The target is a transcriptional repressor from Criibacterium bergeronii, or possibly one domain of it.

Target sequence: MDKSEVIGLIKKDKKRLTKAKLLIIDYFEDNTDFVDVNTVCEFIGSFADVTTIYRNLEYLEQIGYLELYMRDDKRWYRKKEDYEAHEHYITCKICGKKELLHFCPFTNLENKDIKDFDVKEHIFELIGICNSCRNNKNEK

Starting antibody Fv, numbered sequentially along each chain: VH: EVQLQQSGPELVKPGASVKMSCKASGYTSDKGFINWVKQSHGKSLEWIGRIYPSLGFVFYNQKFKGKATLTVDKSSRTAHMELRSLTSADSALYFCVRTSPYRPIVLAYWGQGTTVTVSS VL: DILLTQSPAILSVSPGERVSFSCRASQSVGSSLHWYQQRTNGSPRLVIKYANTLDSGIPSRFSGSGSGTDFTLSINSVESEDIADYYCQQSGSTPFTFGGGTKLEIK

Modelled complex:
Amino acid sequence: MDKSEVIGLIKKDKKRLTKAKLLIIDYFEDNTDFVDVNTVCEFIGSFADVTTIYRNLEYLEQIGYLELYMRDDKRWYRKKEDYEAHEHYITCKICGKKELLHFCPFTNLENKDIKDFDVKEHIFELIGICNSCRNNKNEK
Amino acid sequence: EVQLQQSGPELVKPGASVKMSCKASGYTSDKGFINWVKQSHGKSLEWIGRIYPSLGFVFYNQKFKGKATLTVDKSSRTAHMELRSLTSADSALYFCVRTSPYRPIVLAYWGQGTTVTVSS
Amino acid sequence: DILLTQSPAILSVSPGERVSFSCRASQSVGSSLHWYQQRTNGSPRLVIKYANTLDSGIPSRFSGSGSGTDFTLSINSVESEDIADYYCQQSGSTPFTFGGGTKLEIK
């Protein structure tokens, strides 16, 4: 679902197209990583309170624009994507630098015997230390 | 790294307006805020406001509403601040400051500043 | 607006000494308090973000602590390159506000 489609759905549902909704949609349109609610609040805080931000995120998830993942007692959101379109990244835990991984483990999962589930999505990320941060930390 | 290049010093008369620019060298996201900060007499720092370049949404410090206007030219990827009805109190060093999308409230990337001198 | 009060206005110390900068907020900002270094004729440079997290490339002699209303920046062994003005800045509420600064001098 792209930005134009989600805006159309909001209007069809007779919801207001507030600055908060536009900022959330624009933020997630180009950002495919999961983002916790605190980061969204930091991004939007000038334009909406926390309660409004939670409501908008829940609404956008309900209509299929965002997907929700519960991890570490936190709500994490990202733009909902087709399996065939999504990409996986490695992230530096020190500076936050991201690099694209050129593989997806989902193909390997299809070779496994998962009988009791219809697999709808997978979450795969790598976390490490980039060479710049490793070299700065290395005193030798 | 991200380098911000601001326009040069301005010497202006009271009552005039001035428009200064801020442009990033290299790659930057238009999903990070561009903030503007005033520094008076080399020490007092004041946040003027911020603009979200992708949508052009602006939030002003109430103190600077009517004084400052923040804009972005998307085609040139250049942010601007216009100060109007200048007085000697507007003589200061003005910084543009960018944030990343992942740290939107951390003022991480500062330009070199633009000096505005309002002479009587 | 949240007022940030920095004290003292000037810190004068010998090289190698430990120094601490104080910042007090008029109301709670949680951990949304950041510290900047500004050398003469320079732009502010981020040192500490979110009260206690060292920014990339900042020497480990710098540290930050506090939450809510009382915050401290510390340098555990001052070097001559640390001569600068130091500012706290809150982003827990808009408008963002800065402290009045503390000047670090080496005697």

All structures here were modeled, and every effect on binding is a prediction rather than a measurement.

## Variant 1: VH position 55

VH Leu55→Phe lowered computed binding. In the parent, this CDR-H2 leucine rested against Leu22, Leu23 and Asp26 on a target helix. With phenylalanine, no reliable bound arrangement emerged. Both side chains are hydrophobic, so the ring may simply have been too bulky.

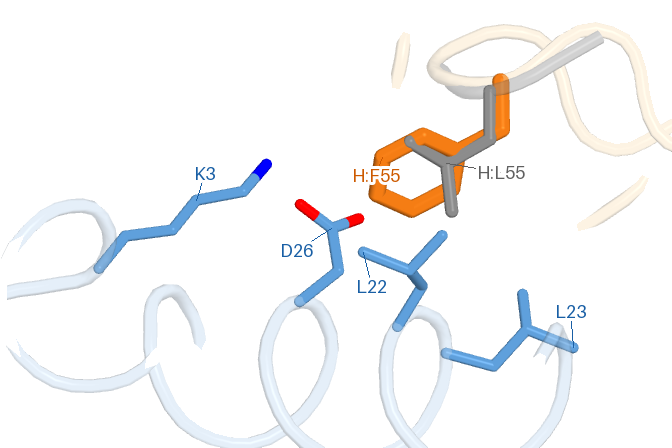
VH Leu55→Phe beside target Leu22, Leu23 and Asp26, with the old side chain gray, the new one orange and target residues blue. Throughout, dashed lines are the polar contacts of just the one model drawn; the text goes by what most predictions agree on, which may be fewer bonds.

## Variant 2: VH position 55

Computed binding went down with VH Leu55→Ile, and the complex could not be modeled with confidence. Isoleucine matches leucine in size but branches closer to the backbone. Together with the phenylalanine result, this suggested that the surface around target Leu22 and Leu23 selects for shape as well as hydrophobicity.

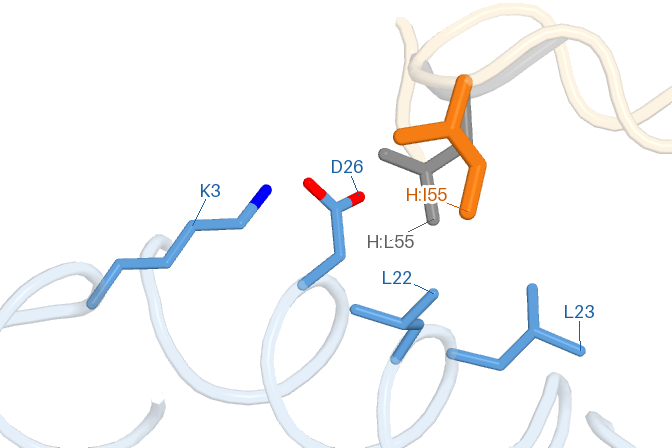
VH Leu55→Ile beside target Leu22, Leu23 and Asp26.

## Variant 3: VL position 94

VL Thr94→Asp raised computed binding, and this variant became the parent. Both the old and new CDR-L3 side chains only grazed Ser46 in a target loop, while VH Phe59 moved its contact from Ser46 to Ile44. A carboxylate can accept a hydrogen bond from serine, but none appeared at this stage, so the contacts did not clearly explain the gain.

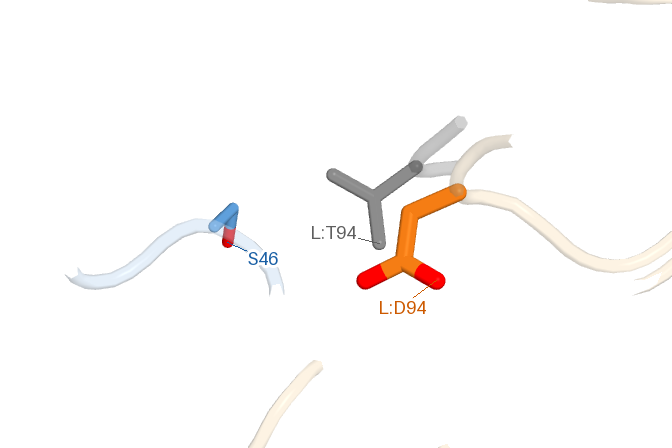
VL Thr94→Asp near target Ser46.

## Variant 4: VH positions 33 and 50

With VH Phe33→Leu + VH Arg50→Tyr, computed binding fell sharply. In the parent, Phe33 of CDR-H1 lay against target Phe43, and Arg50 of CDR-H2 brushed target Gly45. The variant had no dependable binding mode. It gave up an aromatic pairing and a positive charge at once, and their effects could not be separated.

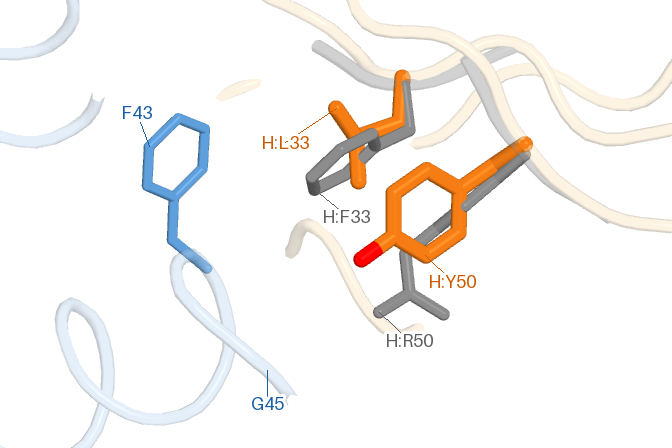
VH Phe33→Leu + VH Arg50→Tyr near target Phe43 and Gly45, with the variant laid onto the parent's pose.

## Variant 5: VH positions 31 and 99

VH Lys31→Arg + VH Thr99→Ala brought computed binding down. Arginine kept the CDR-H1 lysine's salt bridges to target Asp26 and Asp30 and its hydrogen bond to the Asp26 backbone, and also packed against both aspartates. Position 99 made no lasting target contact with either side chain. However, the antibody shifted, and VH Tyr102 lost its packing on target Asn31. Either mutation might have caused the shift; retaining the salt bridges was not enough.

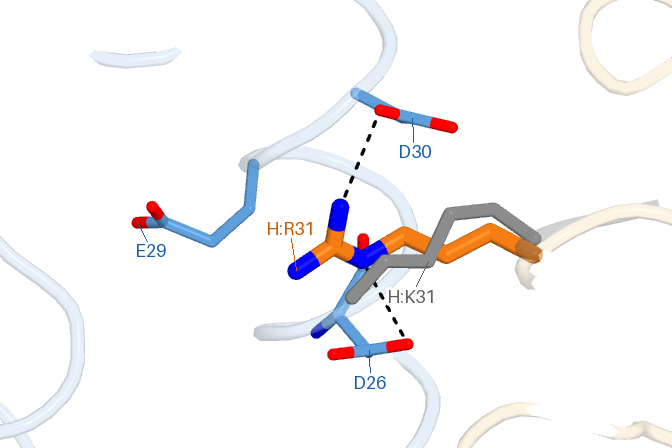
VH Lys31→Arg near target Asp26, Glu29 and Asp30, with the parent laid onto the new pose.

## Variant 6: VH and VL positions 50

Computed binding held roughly steady after VH Arg50→Lys + VL Tyr50→Phe, and the parent was retained. The lysine hydrogen-bonded to target Ser46, whereas arginine had only skimmed Gly45. In CDR-L2, phenylalanine lost the tyrosine's hydrogen bond and most of its packing with target Glu42, which gained a salt bridge from VH Arg103.

Elsewhere, VH Phe33 reached target Phe47, and VH Phe59 returned from Ile44 to Ser46. VH Leu55 lost contact with target Asp26, as did VH Tyr102 with Asn31. Gains and losses may have cancelled.

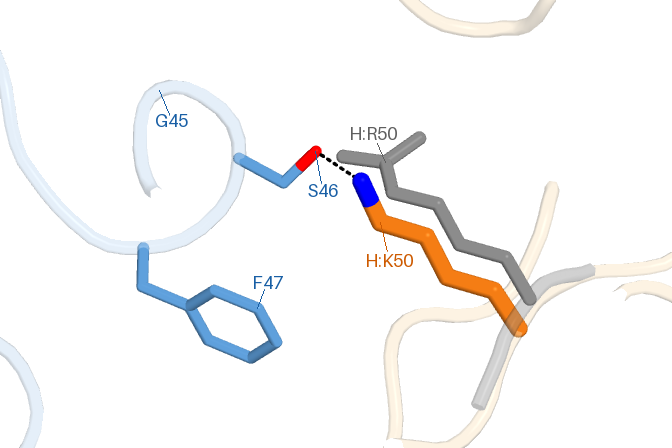
VH Arg50→Lys near target Gly45, Ser46 and Phe47.

## Variant 7: VH position 52

VH Tyr52→Asp caused a steep drop in computed binding. The CDR-H2 tyrosine had packed against target Leu23, Asp26 and Phe43 while hydrogen-bonding to Asp26. The variant yielded no trustworthy complex. Aspartate probably failed both by removing the ring from a hydrophobic surface and by placing a negative charge near Asp26.

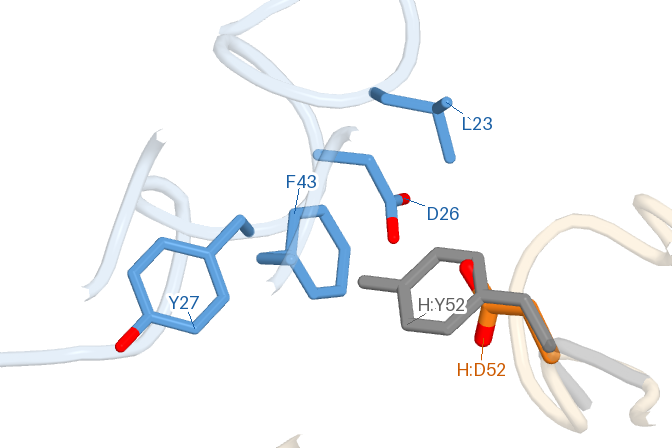
VH Tyr52→Asp near target Leu23, Asp26, Tyr27 and Phe43, with the variant laid onto the parent's pose.

## Variant 8: VH positions 57 and 102

VH Phe57→Tyr + VH Tyr102→Trp left computed binding about the same, and neither mutation was kept. At position 57 in CDR-H2, tyrosine preserved the packing on target Lys19, Leu23 and Phe47 but lost Leu22. In CDR-H3, Tyr102 had hydrogen-bonded to target Asn31 and lain against Asn31, Asp33 and Val35; tryptophan instead hydrogen-bonded to Asp33. These aromatic exchanges appeared tolerable, at least together.

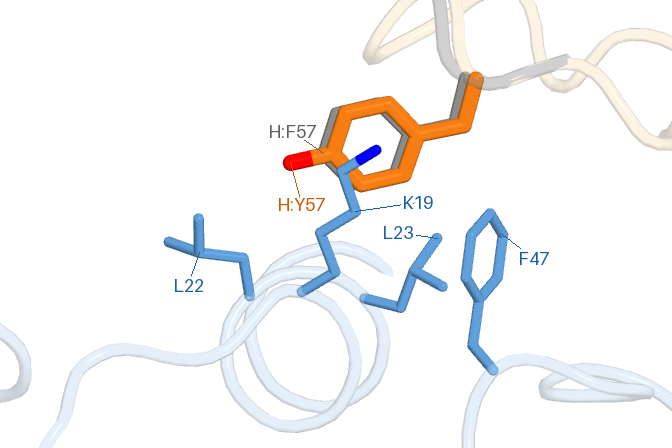
VH Phe57→Tyr beside target Lys19, Leu22, Leu23 and Phe47.

## Variant 9: VH position 50

On its own, VH Arg50→Thr sent computed binding far down, leaving no well-defined complex. Arginine's slight contact with target Gly45 did not explain so large a loss. Among the replacements here, only lysine appeared in a variant that held its ground. A long, positive side chain may therefore matter, perhaps by supporting neighboring antibody loops.

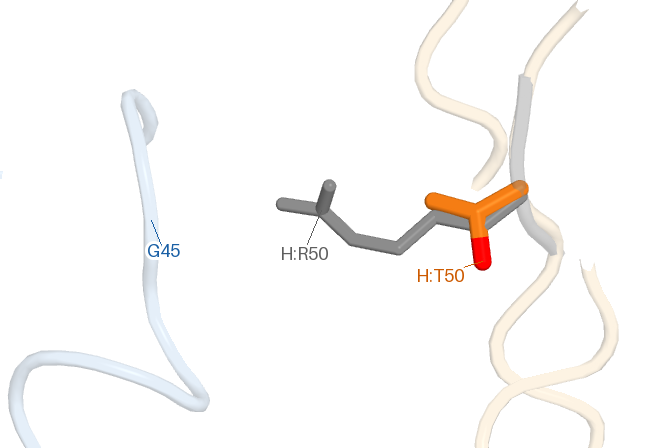
VH Arg50→Thr near target Gly45, with the variant laid onto the parent's pose.

## Variant 10: VH position 105

Computed binding went up with VH Ile105→Val, which was carried into the new parent. Both side chains at this CDR-H3 position packed against Glu42 on a target helix. Valine is shorter by a methylene group and may have fitted more comfortably, although the unchanged contact offered no direct explanation.

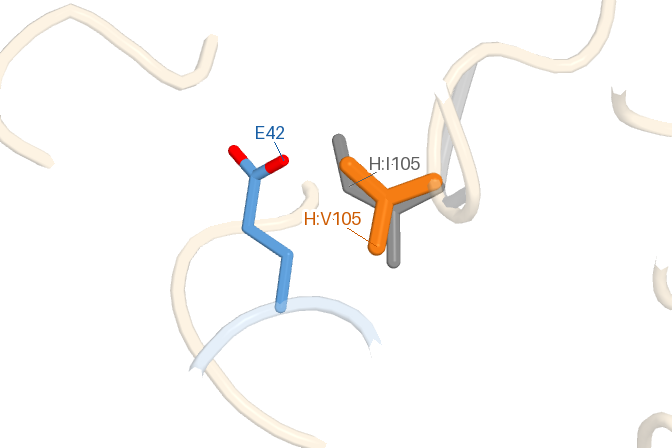
VH Ile105→Val beside target Glu42.

## Variant 11: VL position 50

VL Tyr50→Phe, this time alone, greatly reduced computed binding. The ring still lay against target Glu42, but the hydrogen bond disappeared with the hydroxyl, and VH Tyr102 lost contact with target Val35. The hydroxyl thus appeared important. Its removal had been tolerated in variant 6, on an earlier parent, where the new bonds from VH Lys50 and VH Arg103 may have compensated.

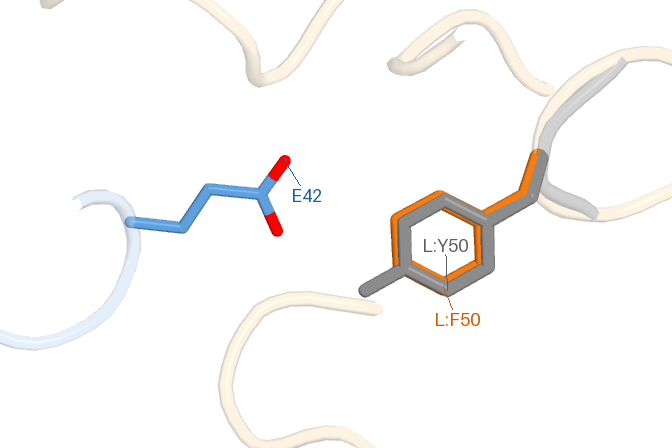
VL Tyr50→Phe beside target Glu42, with the parent laid onto the new pose.

## Variant 12: VH position 57

A decline in computed binding followed VH Phe57→Arg. Phenylalanine had packed on target Lys19 and Leu23 in this parent, whereas arginine lay against Phe47 and the antibody moved. VH Lys31 lost its salt bridge and backbone hydrogen bond with target Asp26, and VH Tyr52 left Leu23.

New hydrogen bonds from VH Lys31 and VH Ser54 to target Asp30, and packing of VH Pro101 on Asn31, did not make up the difference. Given the earlier tolerance of tyrosine, this site probably preferred a neutral ring to a positive charge near Lys19.

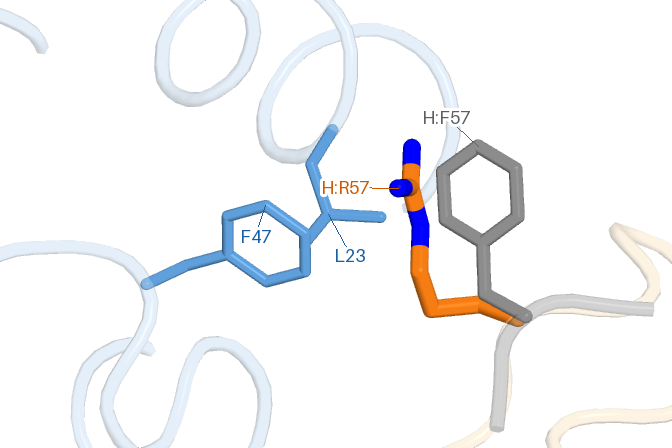
VH Phe57→Arg near target Leu23 and Phe47, with the parent laid onto the new pose.

## Variant 13: VH positions 101 and 102

VH Pro101→Lys + VH Tyr102→Leu increased computed binding, and both CDR-H3 mutations entered the parent. Lys101 kept the backbone hydrogen bond that proline had made to target Tyr27. It also packed against Tyr27, hydrogen-bonded to that residue's backbone and formed a salt bridge with Asp30.

Leu102 gave up the tyrosine's hydrogen bond to target Asn31 and its close packing, making only glancing contact with Tyr27, Asp33, Val35 and Thr39. A lysine suited this acidic region chemically, but neither mutation was tested alone, so the gain belonged to the pair.

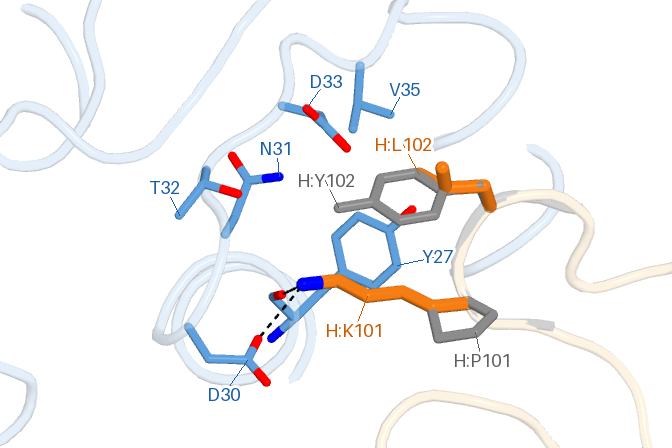
VH Pro101→Lys + VH Tyr102→Leu near target Tyr27, Asp30, Asn31, Asp33 and Val35.

## Variant 14: VH position 104

Computed binding dropped heavily with VH Pro104→Trp. The CDR-H3 proline had nestled against target Thr39, Glu42 and Phe43, while tryptophan packed on Tyr27 instead. VH Ser54 and VH Leu55 lost their contacts with target Asp26, and VH Lys101 lost its backbone hydrogen bond to Tyr27. Added bulk, together with the loss of proline's backbone constraint, probably disturbed the wider interface.

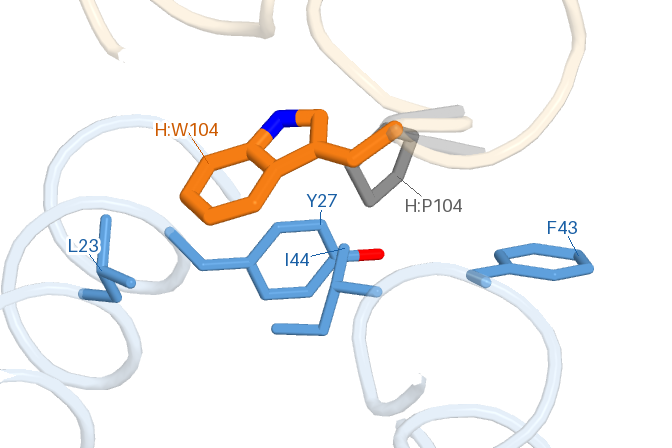
VH Pro104→Trp near target Leu23, Tyr27, Phe43 and Ile44, with the parent laid onto the new pose.

## What the predictions favored

The best design was variant 13, carrying VL Thr94→Asp + VH Pro101→Lys + VH Tyr102→Leu + VH Ile105→Val. Its computed binding was far above that of the starting antibody, and its interface was modeled with confidence.

Final sequence: VH: EVQLQQSGPELVKPGASVKMSCKASGYTSDKGFINWVKQSHGKSLEWIGRIYPSLGFVFYNQKFKGKATLTVDKSSRTAHMELRSLTSADSALYFCVRTSKLRPVVLAYWGQGTTVTVSS VL: DILLTQSPAILSVSPGERVSFSCRASQSVGSSLHWYQQRTNGSPRLVIKYANTLDSGIPSRFSGSGSGTDFTLSINSVESEDIADYYCQQSGSDPFTFGGGTKLEIK

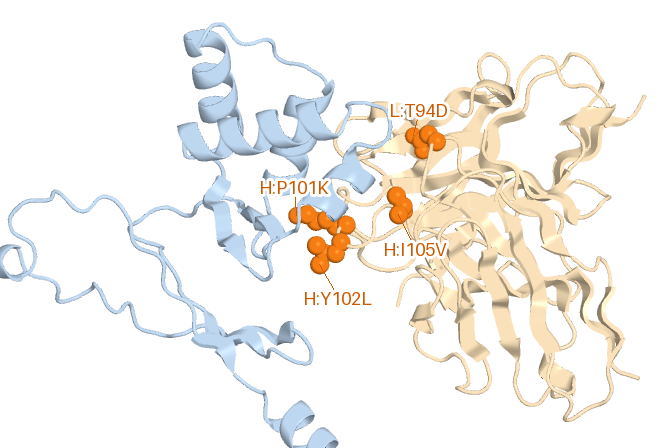
The whole final complex, with the target pale blue, the antibody pale orange and side chains that differ from the start as orange spheres.

On the target's hydrophobic surface of Leu22, Leu23, Phe43, Ile44 and Phe47, the predictions favored leucine at VH 55 and aromatic rings at VH 52 and 57. VH Phe33 and Phe59 completed this packing, though neither was tested alone.

The target's acidic residues were best served by hydrogen-bond donors and positive charges. In the final design, VH Tyr52 and Ser54 hydrogen-bonded to Asp26, VH Lys31 paired with Asp26 and Glu29, and VH Lys101 paired with Asp30. Target Glu42 favored the hydroxyl of VL Tyr50, with compact VH Pro104 and Val105 alongside. At target Ser46, VL Asp94 ultimately made a hydrogen bond.

The predictions argued against reshaping VH Leu55, putting an acid at VH 52 or arginine at VH 57, adding bulk at VH 104, and removing the VL Tyr50 hydroxyl without compensation. They also favored keeping a long, positive side chain at VH 50, however little of the target it touched.